The binder covered a largely helical surface on a type III effector from Photobacterium ganghwense, where phenylalanine and methionine side chains lay among polar and charged residues. All structures and effects on binding described here were computed, and none was tested experimentally.

Target sequence: MEAFFTQLKQQPESVSFSQVMQVINDNYAYAPVTFSNGLGKETLTNPAGTNEGSCRIFAFAQLNKLTEAETLACFGEFYRNDVLQHPAGSDHQNIRHFMKYGWAGIKFDDCPLTTKP

Starting minibinder, 65 residues: RSRLARKLEELAILLYYGMDDSPAVRQAAAEFAEEYRREKGVTLTVEEALEIAREVVRRAREAEQ

Predicted structure:
Amino acid sequence: MEAFFTQLKQQPESVSFSQVMQVINDNYAYAPVTFSNGLGKETLTNPAGTNEGSCRIFAFAQLNKLTEAETLACFGEFYRNDVLQHPAGSDHQNIRHFMKYGWAGIKFDDCPLTTKP
Amino acid sequence: RSRLARKLEELAILLYYGMDDSPAVRQAAAEFAEEYRREKGVTLTVEEALEIAREVVRRAREAEQ
């Protein structure tokens, strides 16, 4: 994980979505949980078992105290290509909500990640 | 592992955890198709590349049981 965090800090644009999924799955056991993203009327509720890539990334980033910018970089190509190149788009609502509301909007019912033995 | 196998795995991960179609997914499919052409001599369309990767995802989800 140290090499990954160095890459994330120094060259965030080089981080791929598949790399992040592999880092998380290599170091954590995952269990589905419900989480919400955003504030007020625009809060997005993600029922357990849905948006499981977002669930992994937000929990991983929170456990490792990543910045909002570092957390967005963990979405890799989905952030850079799909969201940043299409600011008026309606896809990837968890990314777009996090860009708007940041950490203040992220709430988990339980922790979906546990450290592997 | 071969470059072709790595590109298929990368595409499958985007489909498994992300979305079925998007600019990022289509770019990954094009990269897989390029490695496929280099190694097999056959030019896949993006749609054919996606079809291959979707089958990998389907098998992976079944094997999770």

In the starting model, the binder's first helix placed E10 against target S18, I13 against target F17, S18, M21 and Q22, and L14 against target F17, E77 and F78. Binder Y17 lay against target F17, M21, G53 and R56 and hydrogen-bonded to target N25. In the following loop, binder M19 met target H92, and binder S22 hydrogen-bonded to target D82. Binder P23, A24 and V25 opened the second helix, together covering target E77, F78, D82 and H86. Each trial introduced binder mutations into the baseline, the best design up to that point.

In trial 1, the binder was altered by E10K+I13T, and its predicted grip loosened. The variant could not be placed reliably on the target. Threonine offered less nonpolar surface than isoleucine to target F17 and M21, a plausible cost, although the charge reversal beside target S18 may also have contributed.

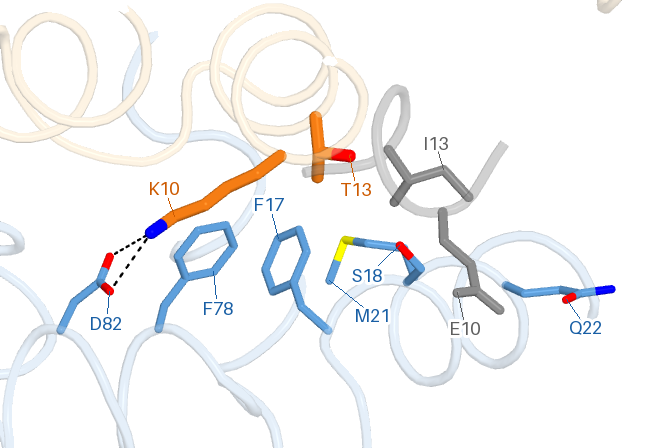
Binder I13T and E10K near target F17, S18, M21 and Q22, with old side chains in gray, new ones in orange and target residues in blue. Throughout, dashed lines are the polar contacts of just the one model drawn; the text goes by what most predictions agree on, which may be fewer bonds.

In trial 2, variant A24R+R37E behaved in the model as a compromised binder, with no dependable bound arrangement. Binder A24 had nestled against target E77 and F78, its backbone hydrogen-bonded to target D82, and arginine may have been too bulky for that approach. Binder R37 had made no lasting contact.

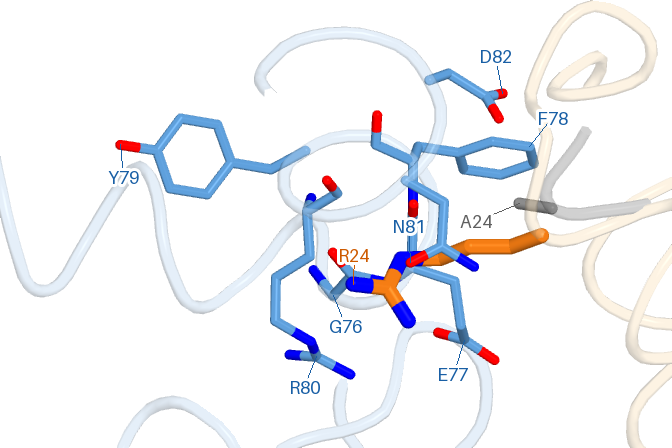
Binder A24R, overlaid on the baseline pose, near target E77, F78, N81 and D82.

For G18D+A24S in trial 3, the computed verdict was unfavorable, and the binding geometry was uncertain. Binder G18 had only grazed target F17 and F78. Both mutations brought polar groups toward an aromatic patch, where shedding water could have been costly.

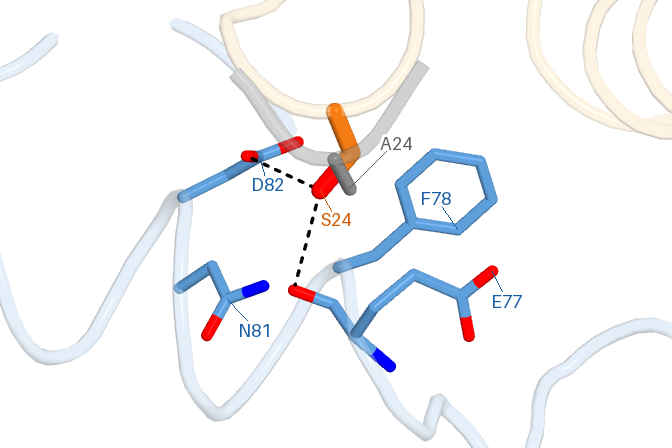
Binder A24S beside target E77, F78, N81 and D82.

In trial 4, the predicted grip of the S22R+V25A variant loosened greatly. No trustworthy complex emerged, but the old contacts suggested explanations. Arginine was probably too long to reproduce the serine's hydrogen bond to target D82, despite its complementary charge, and alanine offered less surface than valine to target F78.

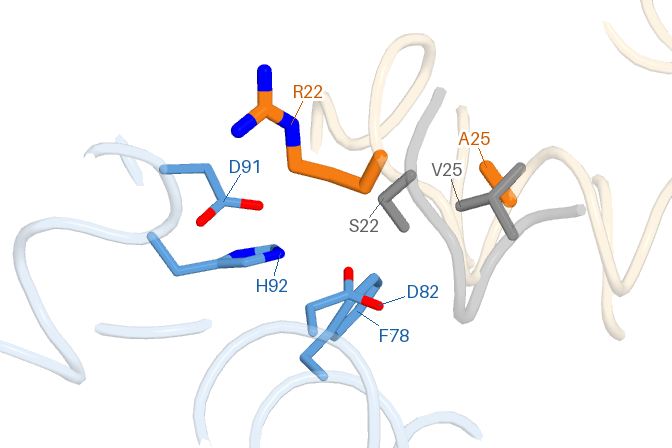
Binder S22R and V25A with target F78, D82, D91 and H92.

In trial 5, E9T+S22H was predicted to strongly disfavor complex formation, and the new contacts could not be assigned. Binder E9 had merely brushed target Q22, so suspicion fell on exchanging the compact serine at target D82 for a ring. Threonine might also have destabilized the first helix.

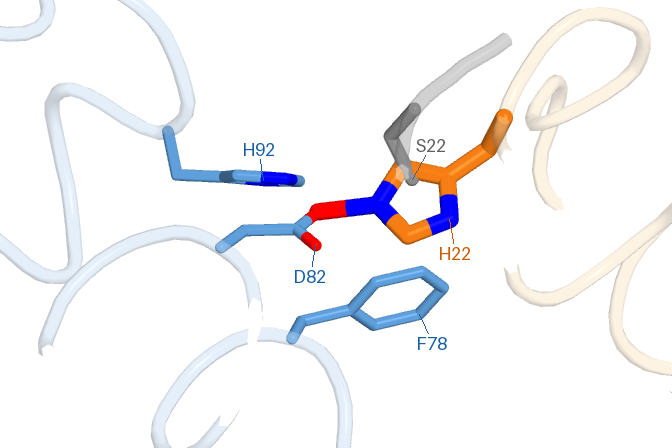
Binder S22H near target F78, D82 and H92.

For Y17F+A24L in trial 6, binding was expected to fall sharply, and the binder found no well-defined position. Phenylalanine kept the ring of binder Y17 but lacked its hydroxyl, the likely partner of target N25. Leucine simultaneously added bulk against target E77 and F78, so either mutation could have been responsible.

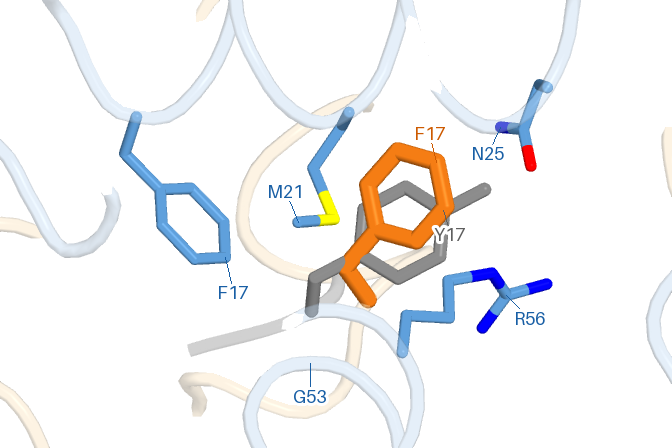
Binder Y17F among target F17, M21, N25, G53 and R56.

Trial 7 altered the binder by E9R+G18P+Q27E, greatly loosening its modeled grip and leaving its placement in doubt. None of the replaced residues had more than fleeting contact with the target. Proline, which restricts the backbone and lacks an amide hydrogen, may have distorted the end of the first helix beside binder Y17.

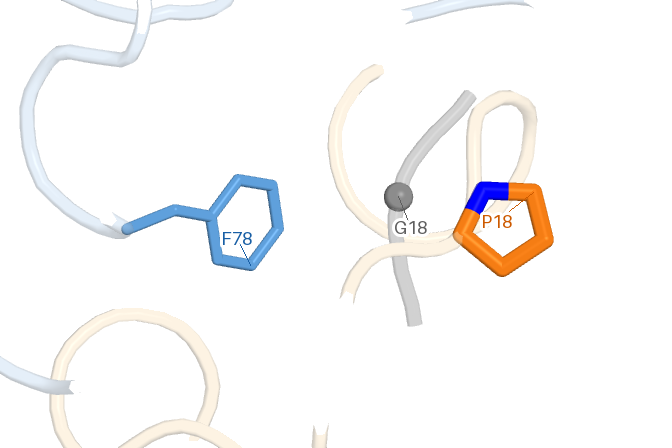
Binder G18P, superimposed on the baseline pose, beside target F78.

Variant S22V+A24Q, in trial 8, was modeled as a severely compromised binder without a reliable docking geometry. Valine had no hydroxyl to offer target D82, and glutamine needed more room than alanine beside target E77 and F78. Both the loop and the start of the second helix may thus have lost their hold.

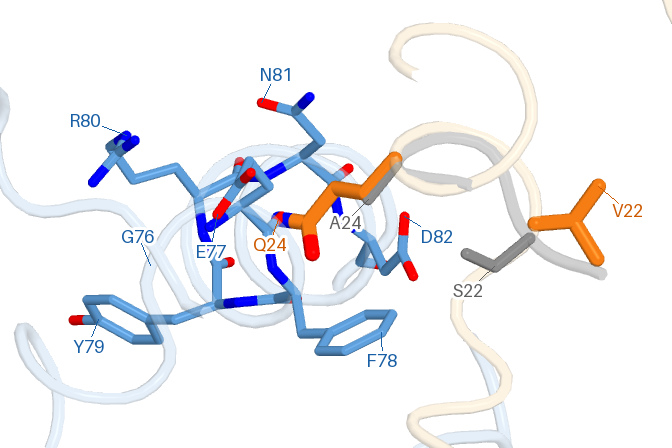
Binder A24Q and S22V, laid onto the baseline pose, near target E77, F78 and D82.

For I13S+S22R in trial 9, the predicted verdict was strongly unfavorable, and the interface could not be defined. Serine removed most of the hydrocarbon that binder I13 had presented to target F17 and M21, while arginine again displaced the small partner of target D82. Their separate costs remained unknown.

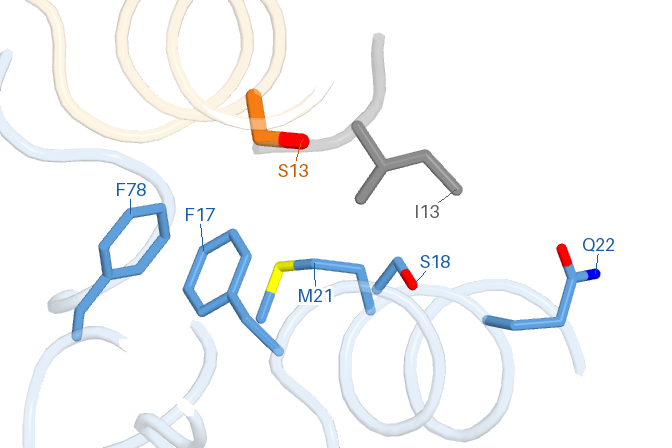
Binder I13S facing target F17, S18, M21 and Q22.

In trial 10, the computed grip of the E9K+A24L variant weakened drastically, and no credible bound structure resulted. Binder Y17 was intact this time, and the accompanying mutation lay at the interface margin. This strengthened the inference that leucine crowded target E77 and F78, without excluding an effect of the charge reversal.

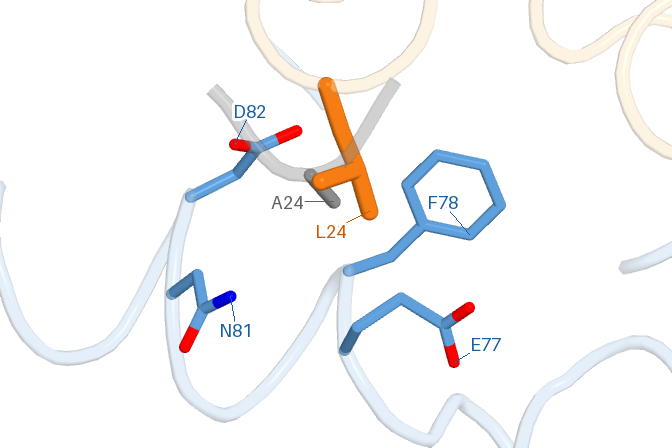
Binder A24L next to target E77, F78, N81 and D82.

In trial 11, L14M+A60I was predicted to favor complex formation, and both mutations entered the baseline. Binder L14 had touched target F17, E77 and F78, whereas M14 rested on F78 alone, and binder Y17 no longer packed against target G53. Binder position 60, in the third helix, made no persistent contact before or after. The contacts did not explain the gain, although flexible methionine may have fitted the aromatic ring better, or isoleucine may have affected the binder's own packing.

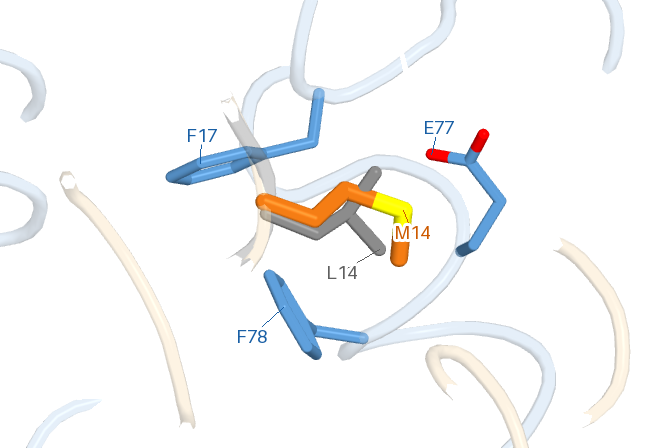
Binder L14M with target F17, E77 and F78.

For G18A+P23R+A24R in trial 12, the model expected binding to drop steeply and gave no firm placement. Binder P23 had rested against target D82, which also accepted the backbone hydrogen bond from binder A24. Adjacent arginines may have disrupted this compact helix start, while alanine at binder position 18 may have constrained the preceding turn.

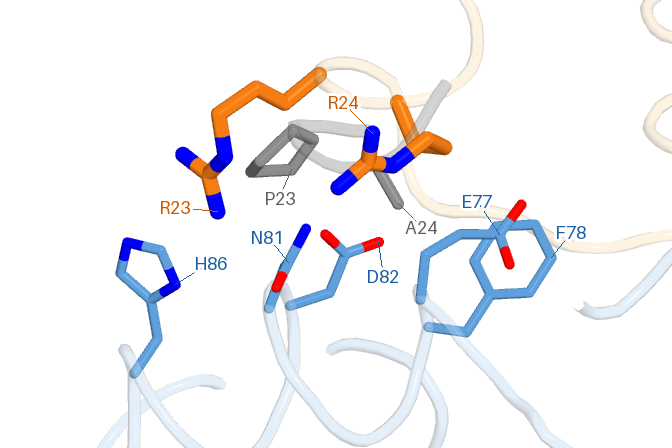
Binder A24R and P23R near target E77, F78, D82 and H86.

In trial 13, the binder received I13H+S22K, and its predicted hold became far weaker, with its orientation unresolved. Histidine put a polar ring where isoleucine had met target S18, M21 and Q22. Lysine, like the earlier replacements for binder S22, probably could not mimic serine's short reach to target D82.

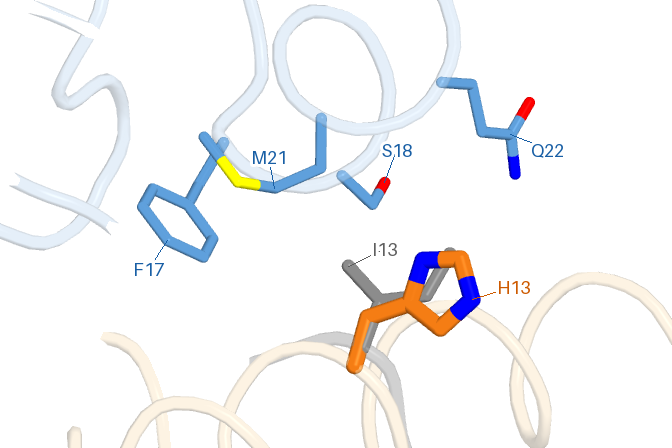
Binder I13H, overlaid on the baseline pose, with target F17, S18, M21 and Q22.

Variant Y17M+M19L behaved as a much poorer binder in the prediction for trial 14, and its contacts were indeterminate. Methionine lacked both the ring that had lain against target F17, M21 and R56 and a hydroxyl for target N25. That loss seemed the likelier cause, although leucine also changed the loop's surface toward target F78 and H92.

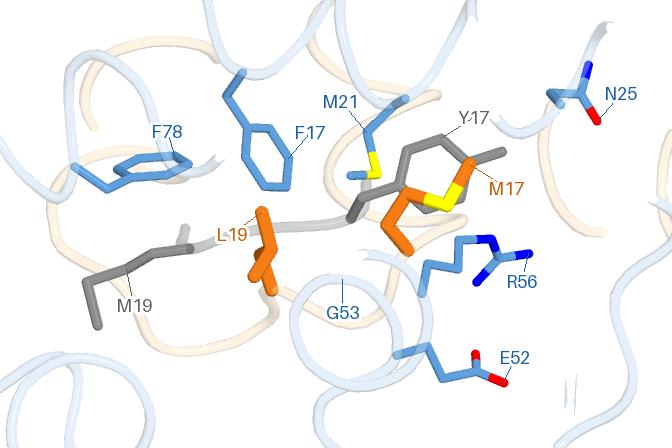
Binder Y17M and M19L among target F17, M21, N25, R56 and F78.

For E10D+I13L in trial 15, the computed verdict was unfavorable. Binder D10 stayed against target S18 and gained a hydrogen bond to it, and binder E9 gained one to target Q22. However, binder L13 retained target S18 and Q22 while losing M21. Exposed hydrogen bonds compete with water and may not have repaid the lost nonpolar contact.

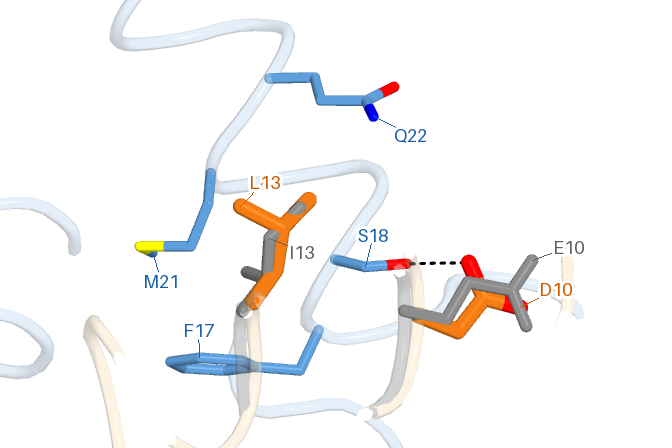
Binder I13L and E10D beside target F17, S18, M21 and Q22.

In trial 16, the predicted grip of the M19A+V42I variant tightened, and it became the baseline. Binder A19 kept the methionine's contact with target F78 but gave up target H92, which suggested that the latter was dispensable. Binder loop position 42 had no stable target contact with either side chain. A shorter residue at position 19 may have cost less to immobilize, but neither mutation was tested alone.

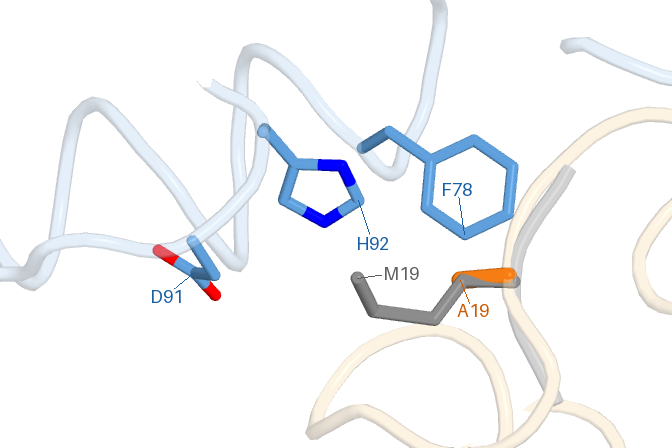
Binder M19A near target F78, D91 and H92.

In trial 17, R1Q+A33G+Y36M was computed to favor complex formation and was carried forward. Binder position 1 lay at the amino terminus and positions 33 and 36 in the second helix, and none engaged the target consistently before or after mutation. Direct contacts therefore left the improvement unexplained.

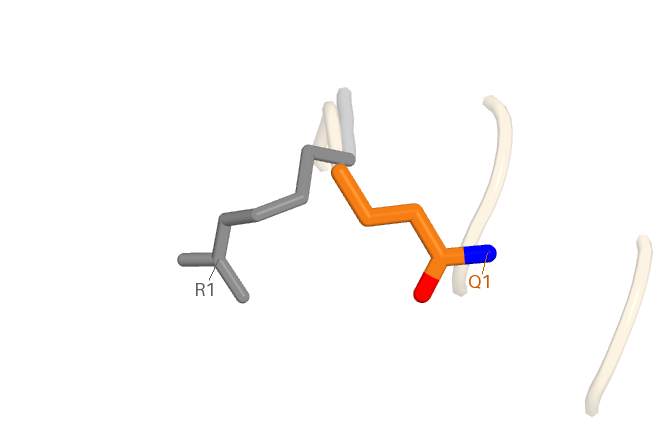
Binder R1Q, with no target residue close enough to be drawn.

The best design overall combined R1Q+L14M+M19A+A33G+Y36M+V42I+A60I. It was predicted to bind far better than the starting design, and its interface was modeled with confidence.

Final sequence: QSRLARKLEELAIMLYYGADDSPAVRQAAAEFGEEMRREKGITLTVEEALEIAREVVRRIREAEQ

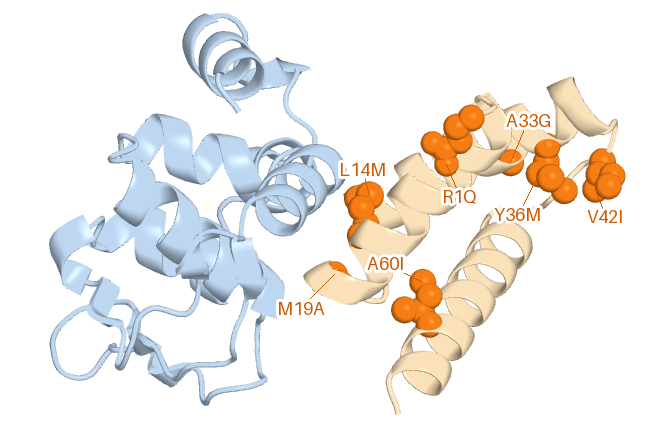
The final complex, with the target in pale blue, the binder in pale orange and side chains differing from the start as orange spheres.

Taken together, the predictions favored close nonpolar cover of target F17, M21 and F78, flanked by hydrogen bonds to target N25 and D82. Because mutations always came in combination, the preferences at single positions remained inferences. On the binder's first helix, the favored arrangement had E10 beside target S18, the β-branched I13 reaching target M21, and a flexible M14 against target F78 and, in the final model, E77. Binder Y17 supplied a ring for target F17, M21 and R56 and a hydrogen bond to target N25.

In the binder's loop and second helix, the predictions favored compact residues: A19 and V25 against target F78, S22 and P23 at target D82, and A24 close enough for its backbone to bond to that aspartate. Predicted binding fell in every variant that replaced binder I13, Y17, G18 or S22 or enlarged binder A24, even when the mutation brought positive charge toward target E77 and D82. The favored designs left those positions intact and varied neighboring nonpolar side chains together with residues outside the interface.